# Design review: a minibinder for a DUF1801 domain-containing protein

Target, from an Acidimicrobiia bacterium (possibly one domain of the protein): MTNNELIAELFDEHDPHVAGLARQVRNLMRDILPGCEERVYRGWHGIGYVHPDLGYLGGIFPRSDVVKLGFEHGEKLHDLHGRLERPGTRVAYMNFYSASDIDQDLIESFLAQLGAI

Starting binder, 71 residues: MTLDEAAAILAEEMAVSEESAREMLELILKYAGENPTEEELASLVLNEFFGEELPEEMYEEMKEIVRRILQ

A model of the two together, with the target as the first chain:
Amino acid sequence: MTNNELIAELFDEHDPHVAGLARQVRNLMRDILPGCEERVYRGWHGIGYVHPDLGYLGGIFPRSDVVKLGFEHGEKLHDLHGRLERPGTRVAYMNFYSASDIDQDLIESFLAQLGAI
Amino acid sequence: MTLDEAAAILAEEMAVSEESAREMLELILKYAGENPTEEELASLVLNEFFGEELPEEMYEEMKEIVRRILQ
Repeated sequence: MTNNELIAELFDEHDPHVAGLARQVRNLMRDILPGCEERVYRGWHGIGYVHPDLGYLGGIFPRSDVVKLGFEHGEKLHDLHGRLERPGTRVAYMNFYSASDIDQDLIESFLAQLGAI
Repeated sequence: MTLDEAAAILAEEMAVSEESAREMLELILKYAGENPTEEELASLVLNEFFGEELPEEMYEEMKEIVRRILQ
């Protein structure tokens, strides 16, 4: 099974609205991070982006009614717009409940702060 | 297993950077001294880094890693 087939299967385990939203976020992340490996994390029910020099940067984690975009080292991020949820000490999440929540400029800003772009 | 091997397994399996994996390893070793069950240790470490209400598969994966590290 190819990596794309694994990712599609994983996203389709979720509600169709969430799966569609996850695909939109994935398309965006592939455009922003073309040099990163997309890796499936079955235990997390999500995918991650592994930078060739920086390692794991974060990932896309669909849930029951939200798509979470996680950022490794989220404690270092400056969040002027209050878009990051910080449930633990390291990973911070942007939460997308609809397509209008997907803010490309803000995603790029966080990735730039991590040195990924 | 060596500490380097444990950190590499954590980074690969837990979807974290190498830096975070080494911090997780330090936390595992710290809490191991308090004689927790494997389940307790896995939950303490995961919840510290990621918060609560994580997929059950992640708790099972961490428990297996903890067992291997501490055997």

The target site has an aromatic side, with Trp44, Tyr41, Tyr56 and Phe61 near Gly43 and His45. It also has a more polar side, with Glu72, His73 and the loop from Pro87 through Thr89 and Arg90 to Val91. No binder here has been made or tested; structures and binding effects alike are predictions.

Mutations are always in the binder. Each variant is built from and compared with the current lead, which is at first the starting binder.

## The contacts at target His45 and Arg90

The first variant is Ser20Ala + Leu54Arg + Glu57Val. Ser20 hydrogen-bonds to target Glu72 and Arg90, Leu54 rests on target Trp44, and Glu57 lies against target Gly43 and His45, hydrogen-bonding to the latter. With these mutations, predicted affinity falls sharply. No reliable binding mode emerges, so any explanation rests on the old contacts: alanine and valine side chains cannot hydrogen-bond, and arginine puts a charge at a nonpolar contact.

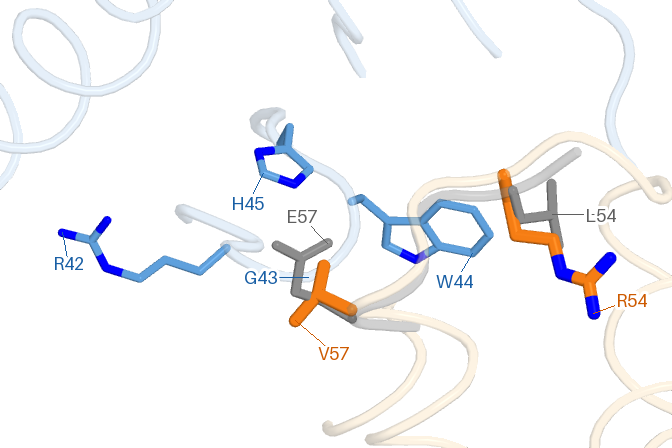
Glu57Val and Leu54Arg overlaid on the lead's pose near target Gly43, Trp44 and His45, with old side chains gray, new ones orange and target residues blue. The close-ups each come from a single predicted structure, whose polar contacts are dashed; the discussion ignores those that don't recur across predictions.

In Glu23Asp + Gly51Leu + Pro55Asp, Glu23 starts in a salt bridge with target Arg90. Gly51 grazes target Pro87 and Gly88, and Pro55 sits on target Trp44 and His45. The binder is predicted to hold the target far less firmly, and its placement becomes uncertain. Asp23 may be too short for the bridge, while the other mutations could disturb a loop shaped by flexible glycine and rigid proline.

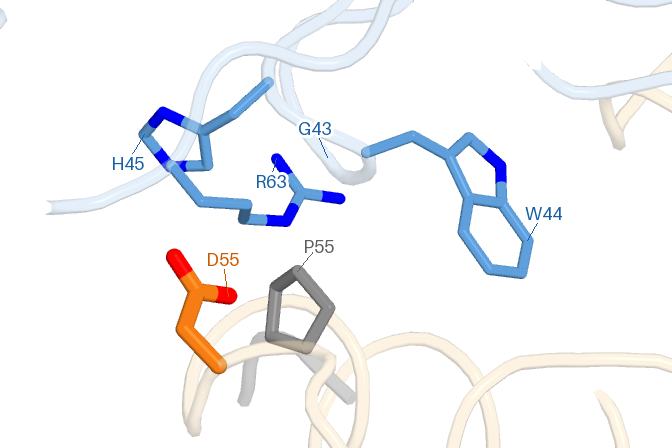
Pro55Asp near target Trp44, His45 and Arg63.

Glu23Asn + Phe50Arg + Glu61Tyr alters the same salt bridge, along with Phe50, which lies against target Trp44 and Val91, and Glu61, which just reaches target Gly43. When these enter the current lead, modelled binding declines steeply. The complex has no dependable arrangement. Losing the charge at 23 and adding one at the hydrophobic position 50 are both plausible causes.

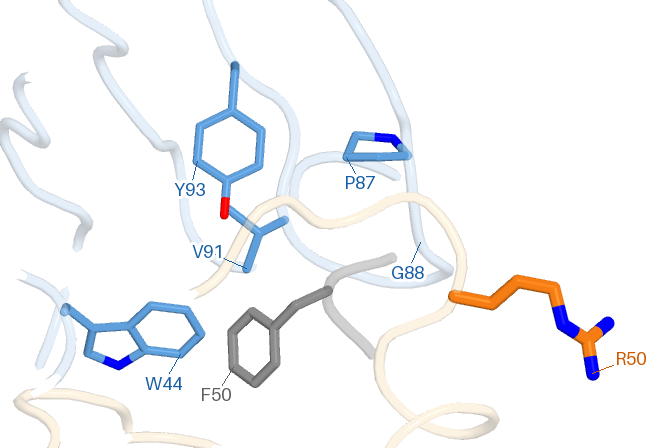
Phe50Arg overlaid on the lead's pose near target Trp44, Val91 and Tyr93.

## The backbone pairing at target Thr89

Glu48Ser + Gly51Leu replaces Glu48, whose backbone hydrogen-bonds to target Thr89, and Gly51, at the edge of target Pro87 and Gly88. Computed affinity drops sharply, with no clear docking position. Serine could in principle keep the backbone bonds, but it favors helices less than glutamate does, and leucine may crowd the target loop.

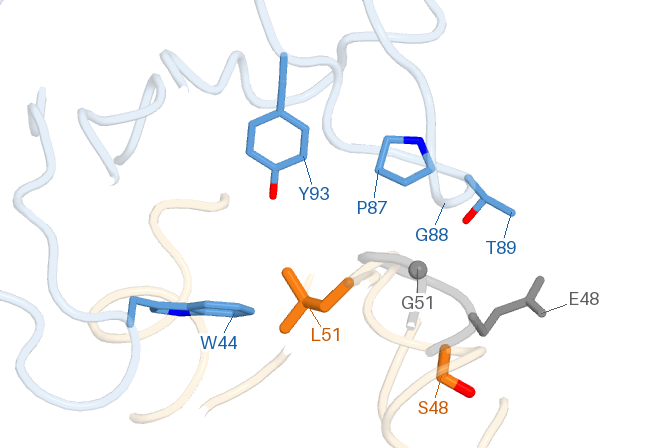
Gly51Leu and Glu48Ser overlaid on the lead's pose near target Pro87, Gly88 and Thr89.

Ser17Glu + Glu48Leu pairs another change at the target Thr89 contact with one at Ser17, which nestles against target Glu72 and hydrogen-bonds to it and to target His73. The binder is expected to grip much more weakly, and no trustworthy complex is found. Glu17 would put a negative charge beside target Glu72, a likely source of repulsion, though Leu48 may contribute.

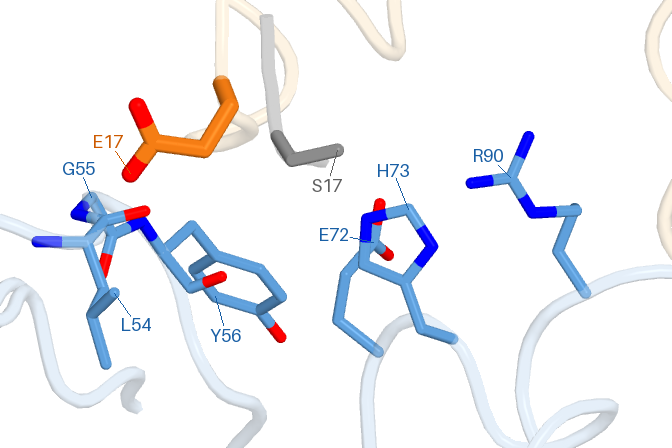
Ser17Glu overlaid on the lead's pose near target Glu72, His73 and Arg90.

Ser17Leu + Phe49Met + Glu57Asp touches Ser17's bonds to target Glu72 and His73, and Glu57's bond to target His45. It also replaces Phe49, which leans on target Arg90 and pairs its backbone with target Thr89. Once these are introduced, predicted binding declines. Met49 keeps its predecessor's contacts and adds a backbone bond to target Arg90, and Asp57 still bonds to target His45. Leu17 touches target Glu72 but makes no hydrogen bonds, which may be the main cost.

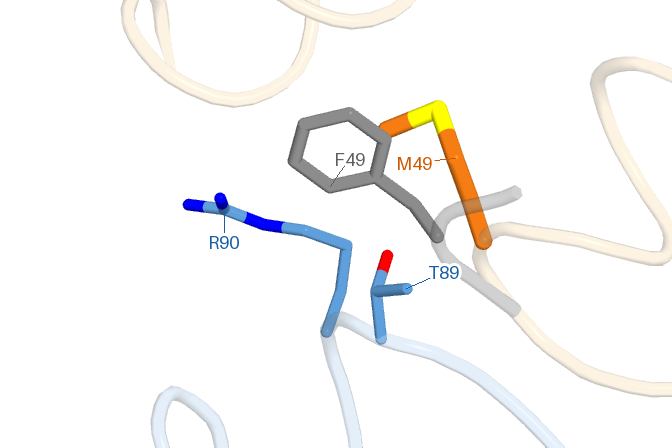
Phe49Met beside target Thr89 and Arg90.

In Glu12Asp + Phe49Trp + Pro55Ala, the original Glu12 skims target Arg39 and Tyr41, Phe49 meets target Thr89 and Arg90, and Pro55 covers part of target Trp44 and His45. Modelled affinity falls. Asp12 stays peripheral, and Trp49 shifts its backbone pairing to target Val91. Ala55 makes no lasting contact and binder Leu54 leaves target Trp44, so thinner packing there is a possible reason.

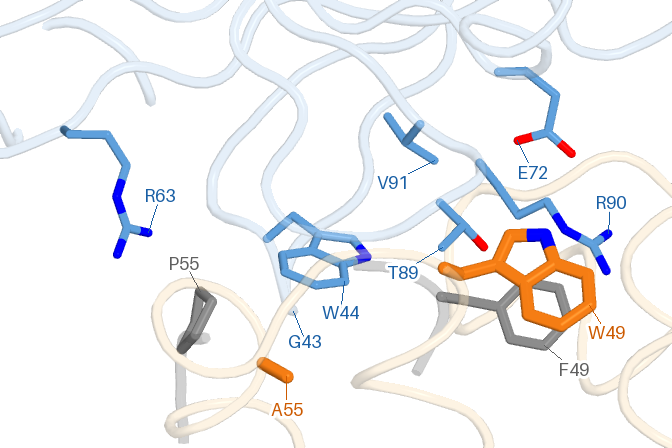
Phe49Trp and Pro55Ala with target Trp44, Thr89, Arg90 and Val91.

Glu48Phe + Phe49Pro + Gly51Leu changes both residues that pair with the backbone of target Thr89, plus the glycine beside target Gly88. The predicted hold is far weaker, and the binder's position is unresolved. Proline has no backbone NH and tends to break helices, so it could undo this pairing. Leu51 has appeared only in heavy losses, but never alone.

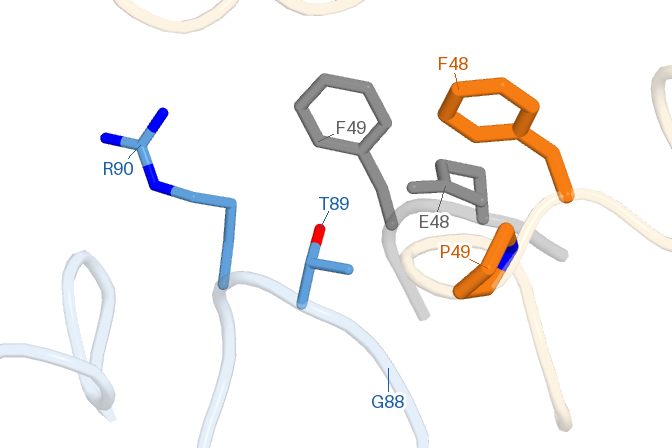
Phe49Pro and Glu48Phe overlaid on the lead's pose beside target Gly88, Thr89 and Arg90.

## The flanks at target Gly43 and Glu72

Glu13Asn + Glu53Asp + Glu57Asp shortens three acidic side chains and neutralizes one. Glu13 brushes target Tyr41, Glu53 has no persistent partner, and Glu57 contacts target Gly43 and His45. With these in place, computed binding improves, and the variant becomes the current lead. Asn13 and Asp53 remain marginal, Asp57 keeps the old contacts, and binder Met58 gains a backbone hydrogen bond to target Gly43. The shorter Asp57 may let its helix settle closer, although it also appeared in a weaker variant and cannot take sole credit.

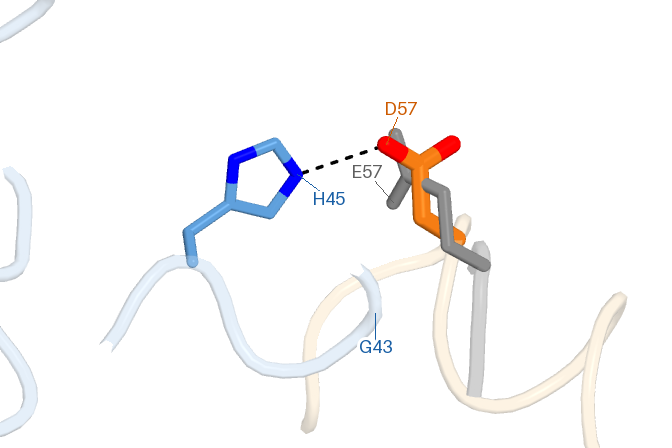
Glu57Asp beside target Gly43 and His45.

Glu19Trp + Glu23Leu + Phe50Tyr replaces Glu19, now only lightly touching target His73, the Glu23 salt bridge to target Arg90, and Phe50 on target Trp44 and Val91. Predicted affinity falls steeply. Trp19 lies on target His73, Leu23 on target Arg90, and Tyr50 keeps the phenylalanine's partners. However, the salt bridge is gone and binder Leu54 and Pro55 slip off target Trp44. Nonpolar contact seems a poor replacement for the charge pair, though the added hydroxyl is also suspect.

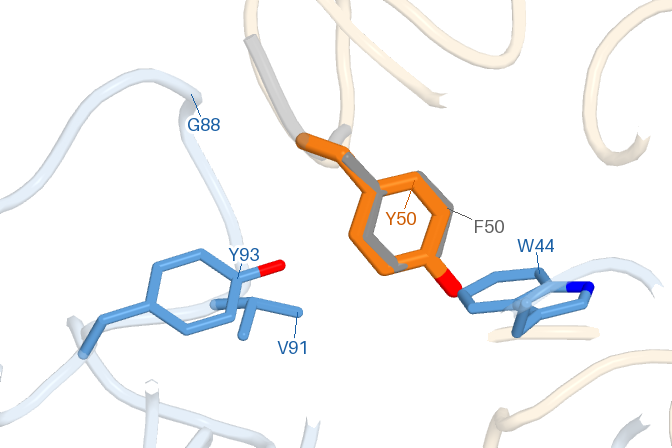
Phe50Tyr near target Trp44, Val91 and Tyr93.

In Met14Ile + Ser20Thr, Met14 begins with a backbone hydrogen bond to target Trp44, and Ser20, in this lead, bonds only to target Glu72. The binder is modelled as holding more firmly, making this the current lead. Thr20 bonds to both target Glu72 and Arg90. Ile14 trades the backbone bond for packing on target Trp44, joined by binder Leu46 and Glu61, while Leu54 and Pro55 lose contact. Both new residues are beta-branched, and their restricted motion may help fix these interactions.

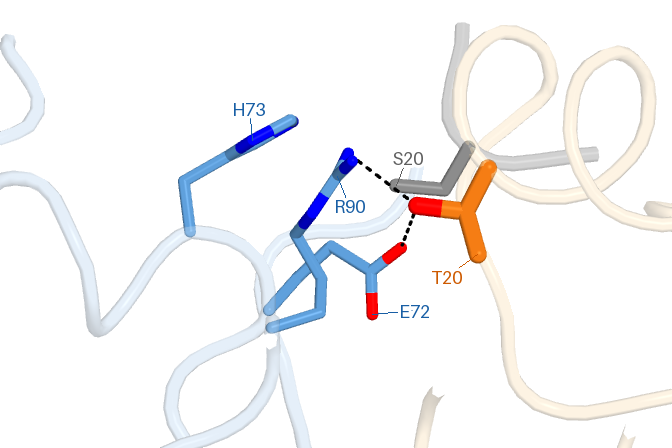
Ser20Thr beside target Glu72, His73 and Arg90.

## The packing around target Trp44

Leu46Asn + Glu48Tyr + Phe50Met changes Leu46 on target Trp44, Glu48 at target Thr89, and Phe50 on target Trp44 and Val91. When these join the current lead, expected binding declines sharply, and no convincing complex forms. A polar residue at 46 and a flexible one at 50 probably weaken the hydrophobic seat for the tryptophan.

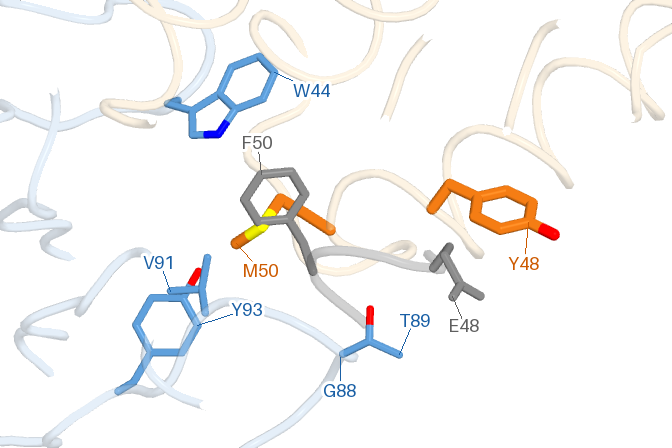
Phe50Met and Glu48Tyr overlaid on the lead's pose near target Trp44, Thr89 and Val91.

Glu48Tyr + Phe49Ser + Met58Leu again alters the residue bonded to target Thr89. Phe49 here only skirts target Gly88 through Val91, while Met58 rests on target Trp44 and bonds to the backbone of target Gly43. Computed affinity is far lower, with the binding mode undetermined. The old contacts do not single out a cause, though Tyr48 is shared with the previous variant.

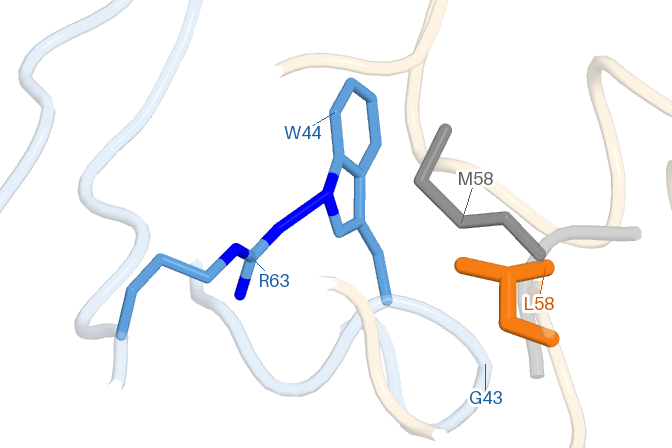
Met58Leu near target Gly43, Trp44 and Arg63.

Phe50Tyr + Asp57Asn makes small chemical changes to Phe50, against target Trp44 and Val91, and Asp57, against target Gly43 and His45. The binder is predicted to hold much less firmly. Tyr50 keeps its packing and adds a hydrogen bond to target Trp44, but Asn57 loses target His45 altogether. That contact may need an acid, or the hydroxyl may be costly to bury, which would fit both tyrosine variants.

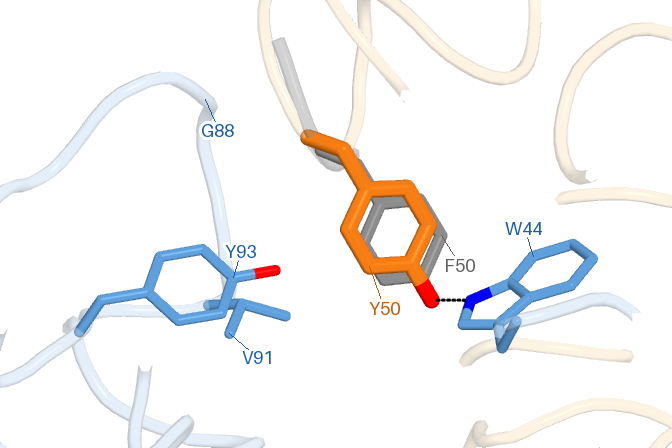
Phe50Tyr with target Trp44, Gly88 and Val91.

In Ala15Pro + Glu48His + Met58Val, Ala15 starts among target Tyr41, Trp44, Tyr56 and Phe61. Glu48 bonds to target Thr89, and Met58 meets target Gly43 and Trp44. On introducing these, modelled binding improves, and the variant becomes the current lead. Pro15 keeps the aromatic neighbors, His48 adds packing to the backbone bonds with target Thr89, and Val58 stays on target Trp44 but loses the bond to Gly43. Binder Phe49 now leans on target Arg90 and pairs with the backbones of Arg90 and Val91. That closer fit may help, as may proline's rigid ring against the aromatics.

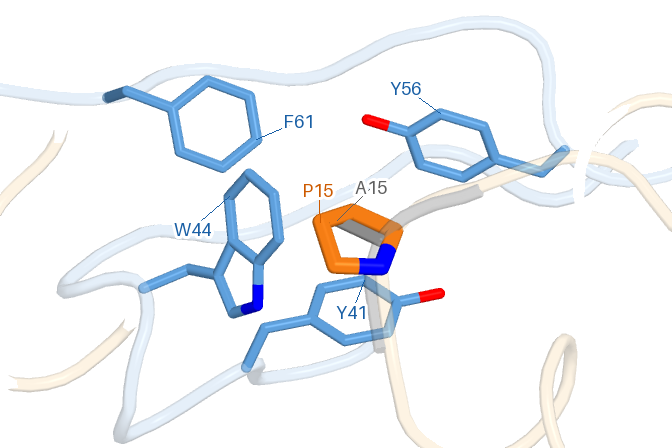
Ala15Pro among target Tyr41, Trp44, Tyr56 and Phe61.

Ile14Asn + Glu19Met replaces Ile14, packed on target Trp44, and Glu19, at the fringe of target His73. Predicted affinity drops sharply. Met19 finds no steady partner, and Asn14 hydrogen-bonds to target Trp44 instead of packing on it. Binder Leu46 also leaves that ring and His48 loses its backbone pairing with target Thr89, despite new contacts from binder Glu52 and Pro55. The tryptophan appears to prefer nonpolar cover at position 14.

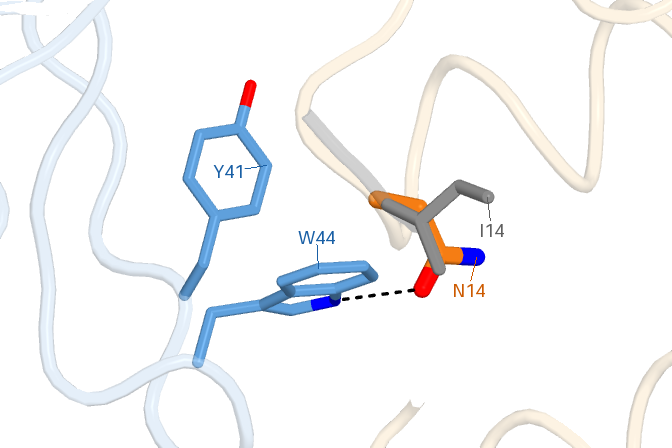
Ile14Asn beside target Tyr41 and Trp44.

## The whole interface

The best design carries Glu13Asn + Met14Ile + Ala15Pro + Ser20Thr + Glu48His + Glu53Asp + Glu57Asp + Met58Val. It is predicted to bind far better than the starting binder, with a confidently modelled interface.

Final sequence: MTLDEAAAILAENIPVSEETAREMLELILKYAGENPTEEELASLVLNHFFGEDLPEDVYEEMKEIVRRILQ

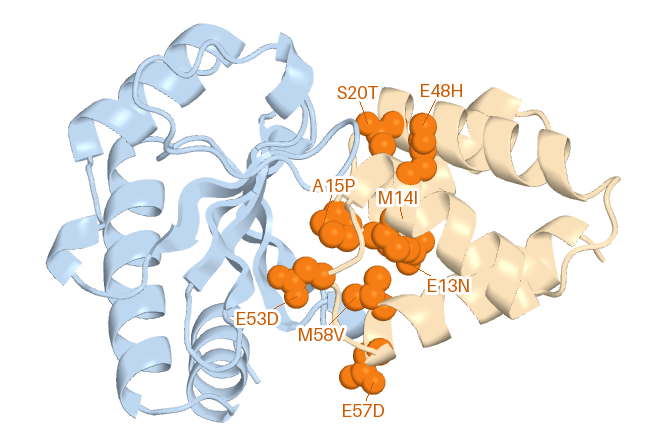
The final complex, with the target pale blue, the binder pale orange and side chains that differ from the start as orange spheres.

Because the mutations came in groups, preferences at single positions are inferences. The predictions favor a hydrophobic surround for target Trp44, supplied by binder Ile14, Leu46, Phe50, Leu54 and Val58, with Pro15 in the adjoining aromatic patch and Pro55 against target His45.

On the polar contacts, they favor small hydroxyl side chains at binder positions 17 and 20 for target Glu72, glutamate at 23 for target Arg90, and an acid at 57 for target His45. Binder His48 and Phe49 should keep their backbones paired with target Thr89 through Val91.

The changes to avoid, on these predictions, are polar side chains at binder positions 14 and 46, replacements for Phe50 or Pro55, bulk at 17 or 51, proline at 49, and loss of the acid at 23 or 57. A new hydrogen bond to target Trp44 is not enough to expect stronger binding.